# Side-chain swaps in a minibinder against a transglycosylase SLT domain protein

The target is a transglycosylase SLT domain-containing protein from Pseudomonadota.

Target sequence: MNFISLCRRTVLRRLLICLLILAITPASDAYADCFAQAGKKYAIDPLLLQAIAQVESSMNPRALNRNRNGSEDLGLMQINSSHLVRLGKDGITRQQLLDDACLSVMVGAGILSEFIGQFGYTWRAVGAYNAGGGAGRDVLRERYAGKVIREYRRLSARPALIAPEKM

Starting binder sequence: MTAEEAIRFVRKVAAKNEELREHPGFLRWAEQQIREAESEEEMIRKVRRFLRFFLGPDESEDLLEDFLR

All structures and outcomes here are model predictions, so experiments might show something different.

1. The starting binder is the first template, meaning the best design so far. Its R45, on helix 4, hydrogen-bonds to the backbone of target A157 and R158 and rests against R158 and P159, while binder R48 makes no steady contact. True or false: R45G+R48S would favor binding. False; it is predicted to disfavor binding. G45 only grazes target A160, S48 has no partner, and the binder shifts position. The lost hydrogen bonds are a likely cause, though the swaps are not separated.

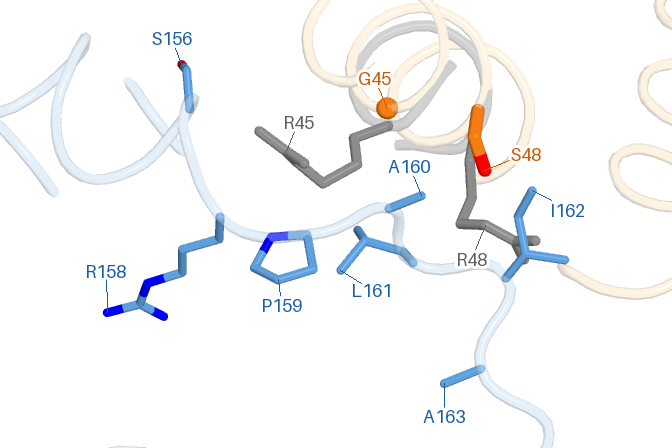
R45G+R48S near target S156, R158, P159 and A160, with old side chains gray, new ones orange and target residues blue. These views use one predicted model apiece and draw its polar contacts as dashes; only those that persist from model to model count as bonds in the text.

2. Also on helix 4, binder F50 lies against target D45, and binder F53 covers target G39, K40 and P46, with a backbone hydrogen bond to K40. What happens to affinity when F50A+F53W is introduced? Predicted affinity falls sharply. No reliable bound structure emerges, so there are no new contacts to examine. Alanine may leave a gap, tryptophan may be too bulky, or both.

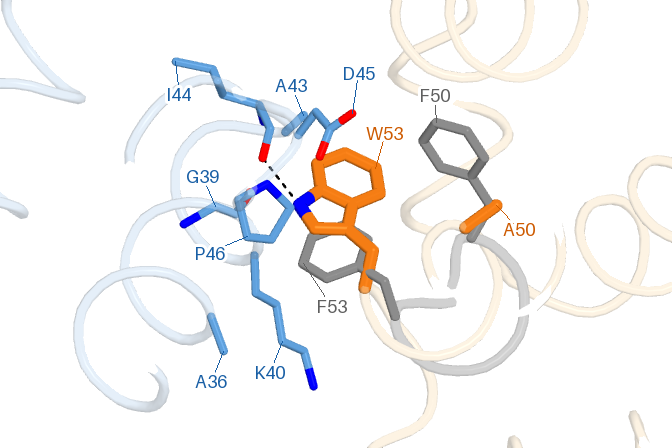
F50A+F53W beside target G39, K40, D45 and P46.

3. Binder F26, on helix 3, nestles against target A43, I44, D45 and Y121. What's the likely effect of F26N? Likely a large loss in predicted binding. The binder can no longer be placed with confidence. A small polar amide is presumably a poor substitute for a ring against this mostly nonpolar patch.

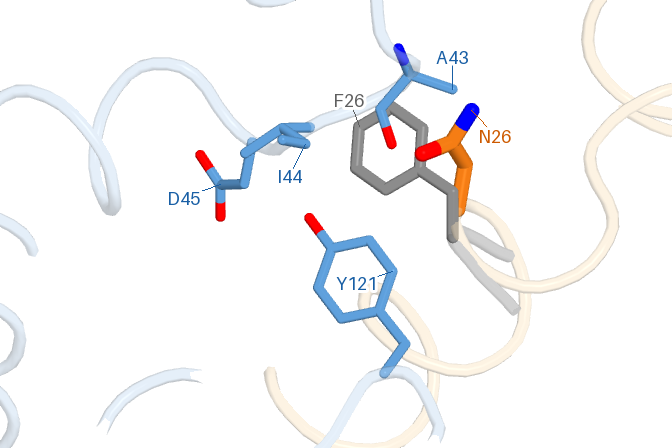
F26N laid onto the template's pose, with target A43, I44, D45 and Y121.

4. The template still has F53 against target G39, K40 and P46. How does F53T alter the way the binder recognises the target? Predicted recognition improves, and this design becomes the template. T53 only brushes those three residues, but binder F54 now meets target A43, and binder R45 gains a hydrogen bond to the backbone of target S156. Removing the ring may let helix 4 settle better along its length.

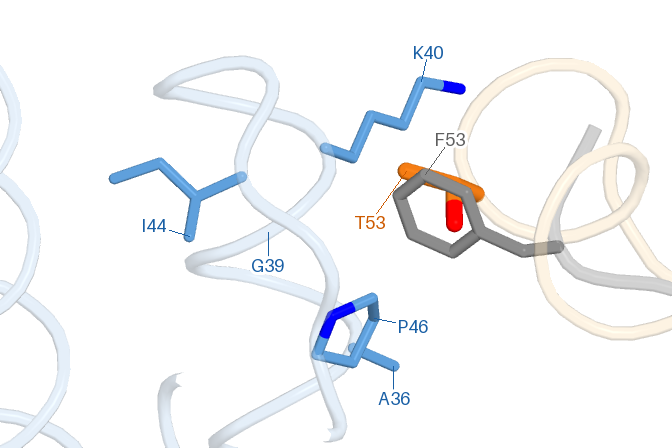
F53T beside target G39, K40 and P46.

5. Binder W29, on helix 3, hydrogen-bonds to target D45 and sits among D45, L48, Y121, W123 and Y152. Binder T53 skims target G39, K40 and P46. True or false: W29E+T53W would favor binding. False; it is predicted to disfavor binding strongly. The design yields no dependable complex. Glutamate would put negative charge in an aromatic pocket beside target D45, while tryptophan restores bulk at binder position 53, and either could be responsible.

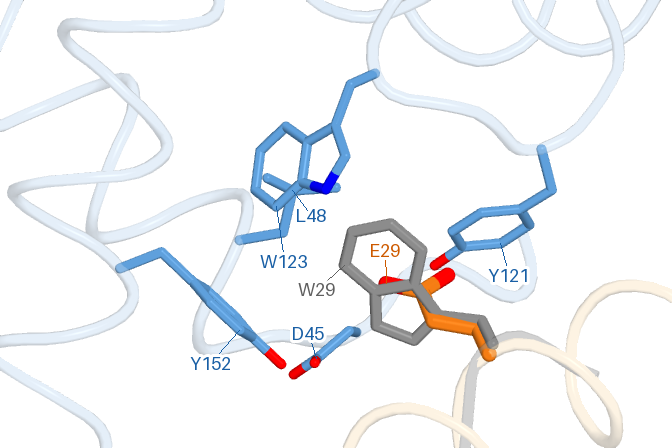
W29E laid onto the template's pose, with target D45, L48, Y121, W123 and Y152.

6. Binder Q33, on helix 3, leans on target Y152, and binder R45 bonds to the backbone of target S156 and R158 while touching P159. What happens to affinity with Q33A+R45A? Computed affinity falls. A33 hardly reaches target Y152, and A45 has no lasting contact. Both methyl groups seem too short to do the work of the longer side chains.

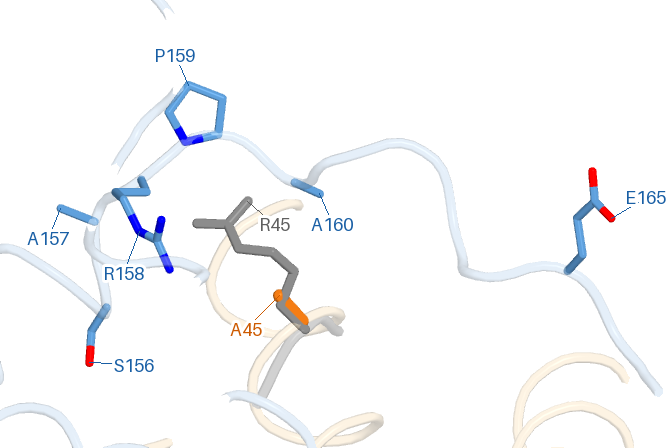
R45A beside target S156, A157, R158 and P159.

7. Binder W29 occupies the pocket lined by target Y121, W123 and Y152, and binder T53 sits lightly by target G39, K40 and P46. What's the likely effect of W29F+T53V? Likely a large loss in modelled binding. No convincing docking is found. Both swaps look conservative, but each removes a hydrogen-bonding group, and this pair cannot show which change matters.

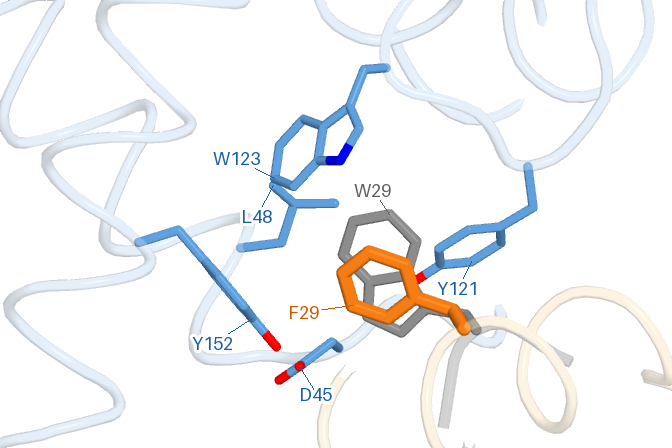
W29F among target D45, L48, Y121, W123 and Y152.

8. Binder A15, on helix 1, has no steady contact, and binder K46, on helix 4, just reaches target S156. How does A15R+K46L alter recognition? Modelled recognition improves, and both swaps join T53 in the template. R15 finds no target partner, L46 brushes target Y152 and S156, and binder R49 gains contact with target P46. Leucine may suit the nearby tyrosine or steady its own helix, but such small contact changes do not settle the cause.

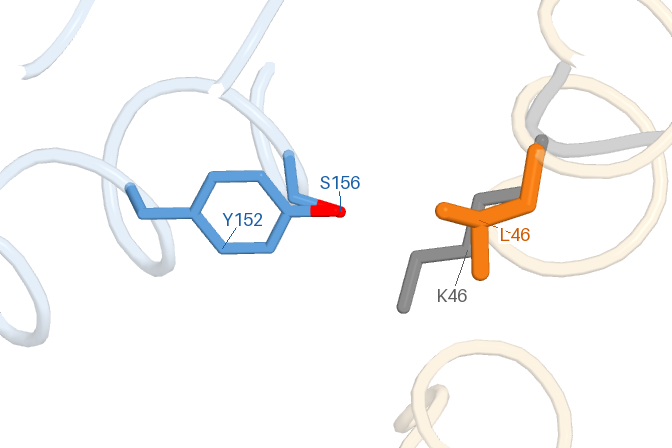
K46L near target Y152 and S156.

9. Binder R45 now bonds to the backbone of target S156, A157 and R158 and touches P159, while binder T53 grazes target G39, K40 and P46. True or false: R45L+T53L would favor binding. False; predicted binding is far weaker. L45 keeps only faint contacts, although L53 presses on its three target neighbours. Binder F26 loses target I44, and binder E42 and F54 lose hydrogen bonds to target S156 and K40, respectively. The added packing apparently cannot repay the lost polar contacts.

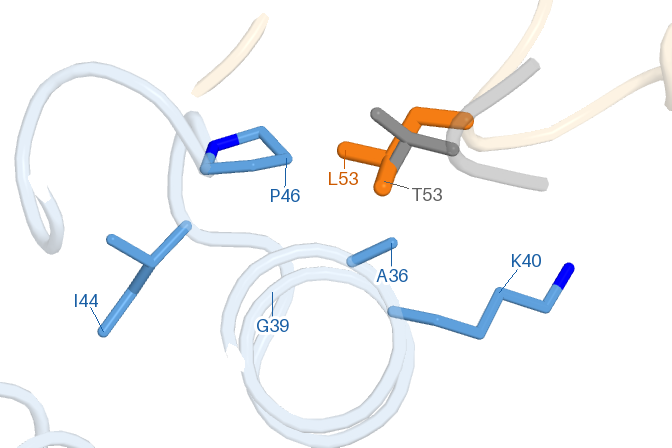
T53L beside target G39, K40, I44 and P46.

10. Binder R49, on helix 4, forms a salt bridge with target D45, hydrogen-bonds to Y152 and lies along P46 and L47. Binder E36, on helix 3, skims target R153. What happens to affinity when E36H+R49Y is introduced? Expected affinity falls steeply. The binder has no trustworthy placement. Tyrosine cannot replace the positive charge facing target D45, which is the likeliest explanation, though E36H may contribute.

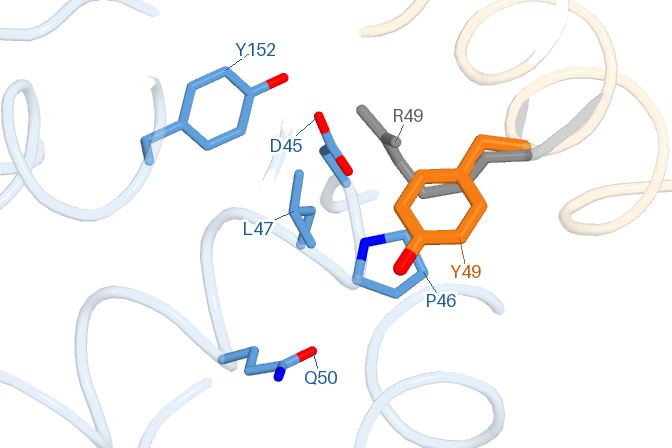
R49Y laid onto the template's pose, with target D45, P46, L47 and Y152.

11. On helix 3, binder F26 contacts target A43, I44 and Y121, and binder Q32 lightly meets target W123. What's the likely effect of F26I+Q32L? Likely a large loss in predicted binding. The bound arrangement becomes uncertain. Isoleucine is still hydrophobic, so the patch may need the reach and flat face of a ring, although Q32L clouds that inference.

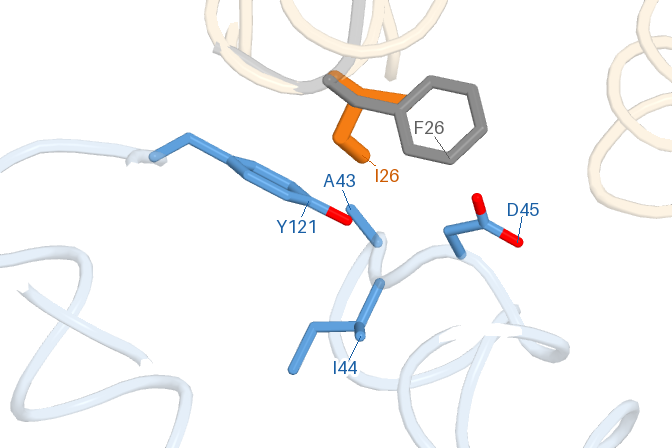
F26I laid onto the template's pose, with target A43, I44, D45 and Y121.

12. Binder R45 holds the backbone of target S156, A157 and R158, where a helix ends, and rests on P159. How does R45A alone alter recognition? Predicted recognition worsens. A45 makes no steady contact, and binder R49 slips off target P46. This single swap isolates the value of the arginine, whose charged tip probably suits the exposed carbonyls at the helix end.

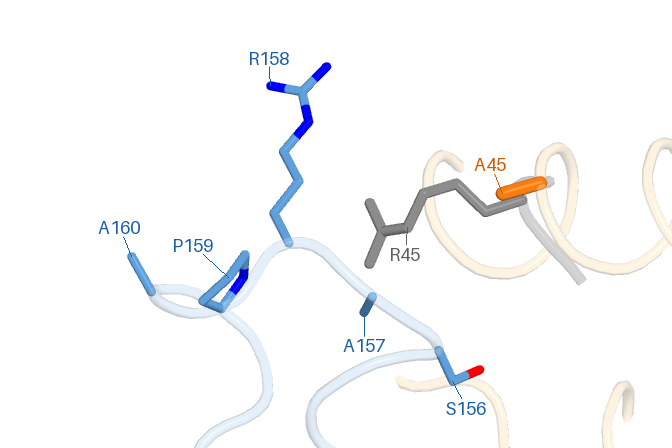
R45A near target S156, A157, R158, P159 and A160.

13. Binder W29 bonds to target D45 and touches L48 and the pocket's three aromatic rings, while binder T53 brushes target G39, K40 and P46. True or false: W29F+T53S would favor binding. False; it is expected to disfavor binding greatly. F29 stays against target D45, Y121, W123 and Y152 but loses L48 and the hydrogen bond, and S53 grazes only target K40 and P46. Binder R49 loses its links to target D45, P46 and Y152, which may explain much of the drop.

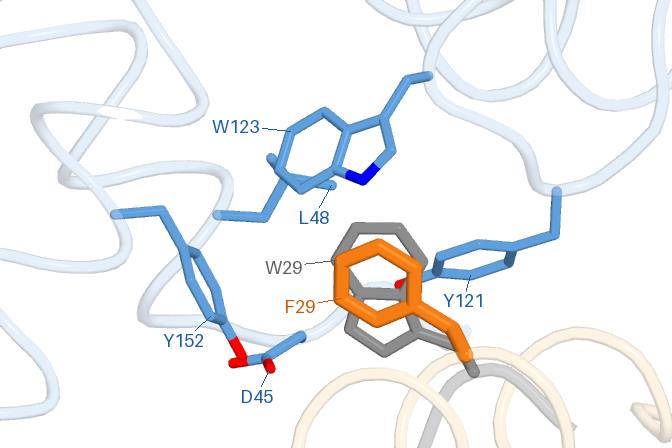
W29F with target D45, L48, Y121, W123 and Y152.

14. Binder Q32 is at the fringe of target W123, and binder Q33 rests on target Y152. What happens to affinity with Q32W+Q33R? Modelled affinity falls a long way. No credible complex is obtained. Two larger side chains may crowd the rim of the pocket, and the new arginine could be repelled by target R153.

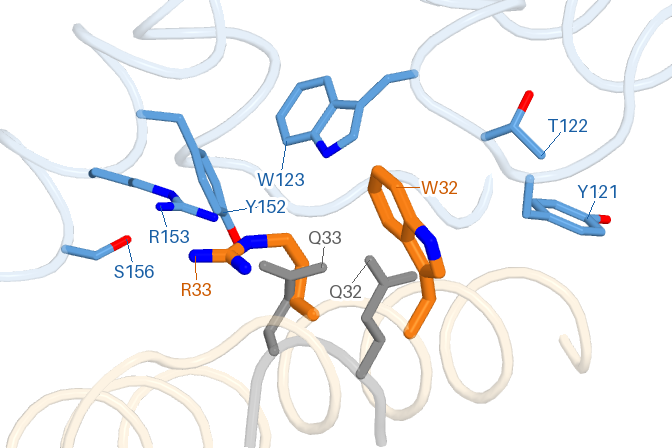
Q32W+Q33R near target W123, Y152 and R153.

15. Binder F26 covers target A43, I44 and Y121, and binder Q33, two turns along, meets target Y152. What's the likely effect of F26V+Q33D? Likely a large loss in computed binding. The model cannot dock this design reliably. Valine probably underfills the patch, and aspartate is shorter than glutamine and costlier to bury, but their shares are unknown.

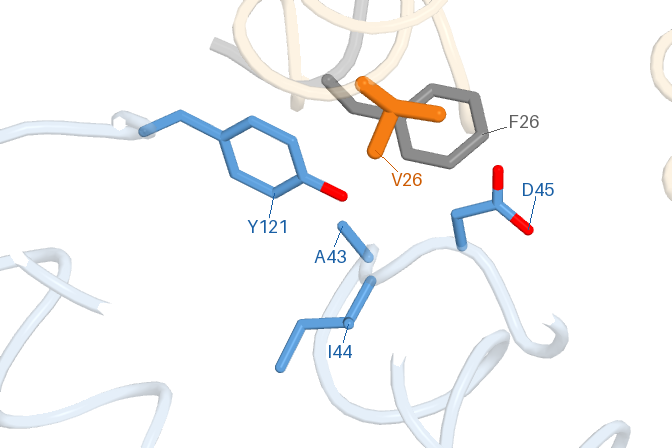
F26V beside target A43, I44, D45 and Y121.

16. Binder E65, on helix 5, has no regular contact with the target. How does E65R alter recognition? Predicted recognition is essentially unchanged, and the template keeps E65. R65 is equally uninvolved, although binder E36 now leans on target R153. The charge reversal is probably too far from the interface to matter.

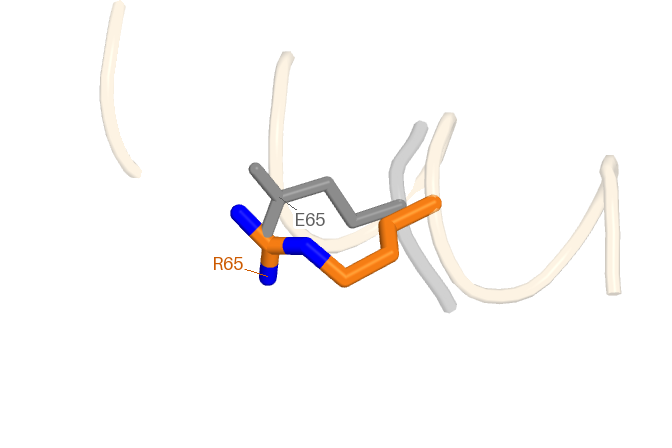
E65R, with no target residue near enough to draw.

17. Binder W29 still contacts target D45, L48, Y121, W123 and Y152, while binder P57, on helix 5, has no steady partner. True or false: W29F+P57E would favor binding. True; predicted binding improves, and this design becomes the template. F29 gives up target L48 and the hydrogen bond to D45, and E57 stays off the target. Binder E36 gains a backbone hydrogen bond with target R153, binder F50 leaves target D45, and binder R49 keeps its contacts. Phenylalanine thus seems acceptable here, which casts suspicion on the position 53 swaps in designs 7 and 13. Alternatively, removing proline may steady helix 5 enough to offset a cost of W29F.

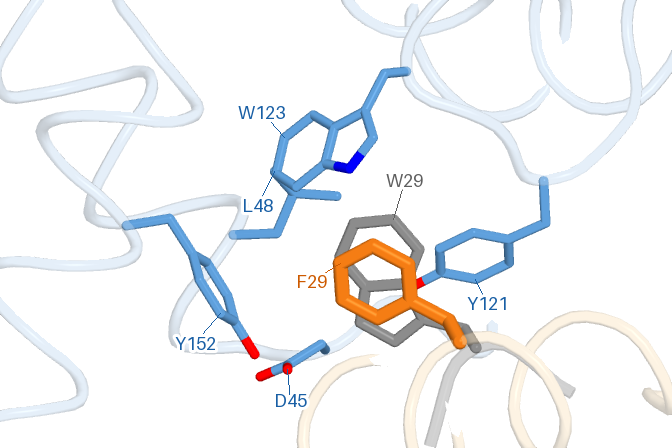
W29F surrounded by target D45, L48, Y121, W123 and Y152.

18. Binder A3, on helix 1, and E22, on helix 2, have no persistent target contacts. What happens to affinity when A3K+E22K is introduced? Predicted affinity holds about steady, and the swaps are not kept. Neither lysine engages the target. Binder E19 loses its salt bridge to target K40, which suggests that this pairing contributes little.

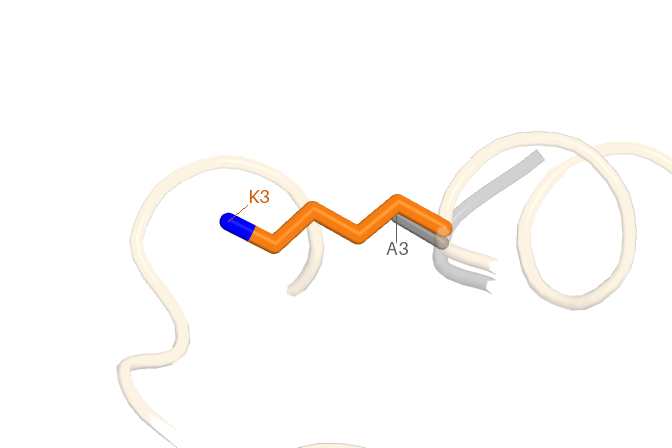
A3K, with no target residue close enough to show.

19. Binder F26 remains against target A43, I44 and Y121. What's the likely effect of F26V alone? Likely a large loss in predicted binding. No well-defined complex remains. Valine is nonpolar but short and a poorer helix former, so, taken with the asparagine and isoleucine designs, this suggests that the site needs the ring's size and shape.

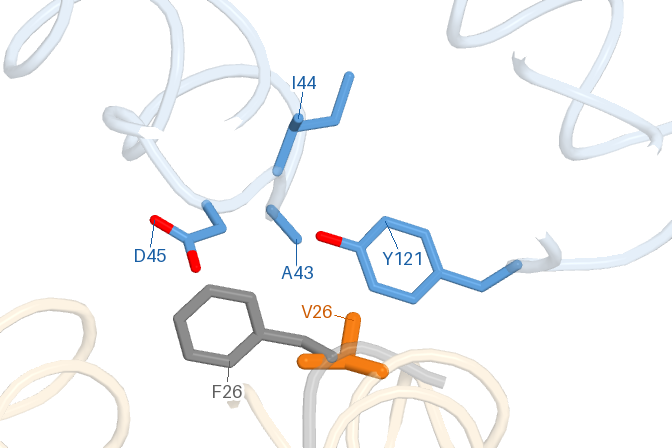
F26V near target A43, I44, D45 and Y121.

The best overall is design 17, which carries A15R+W29F+K46L+F53T+P57E. It is predicted to bind far better than the starting binder, and its interface is modelled with confidence.

Final binder sequence: MTAEEAIRFVRKVARKNEELREHPGFLRFAEQQIREAESEEEMIRLVRRFLRTFLGEDESEDLLEDFLR

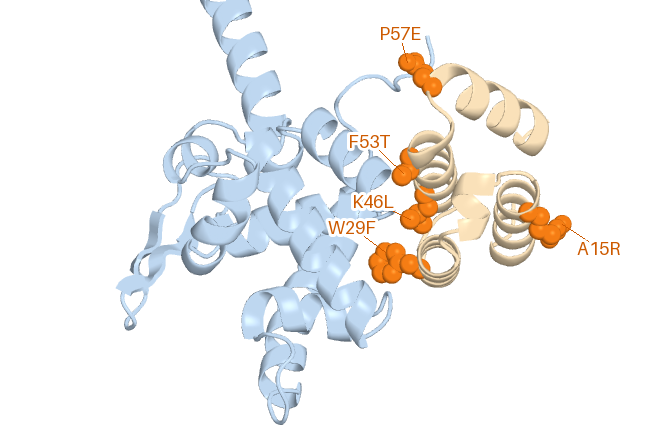
The whole final complex, with the target pale blue, the binder pale orange and the side chains that differ from the start as orange spheres.

The predictions favor a binder that presents aromatic rings from helix 3 and arginines from helix 4. Binder position 26 needs phenylalanine against target A43, I44 and Y121. Position 29 takes tryptophan or, in the company of T53 and E57, phenylalanine in the target's aromatic pocket. Binder R45 supplies hydrogen bonds to the target backbone from S156 to R158, and binder R49 appears important for pairing with target D45 and Y152. Around this core, binder Q33 meets target Y152, binder E42 engages target R153 and S156, and binder F54 touches target K40 and A43. Threonine is preferred to phenylalanine at binder position 53.

The predictions argue against removing the ring at binder position 26 or shortening R45. From paired swaps only, they also discourage an acid at 29, extra bulk at 32 and 33, and replacing R49 or T53. The charge swaps at binder positions 3, 22 and 65, away from the interface, make little predicted difference.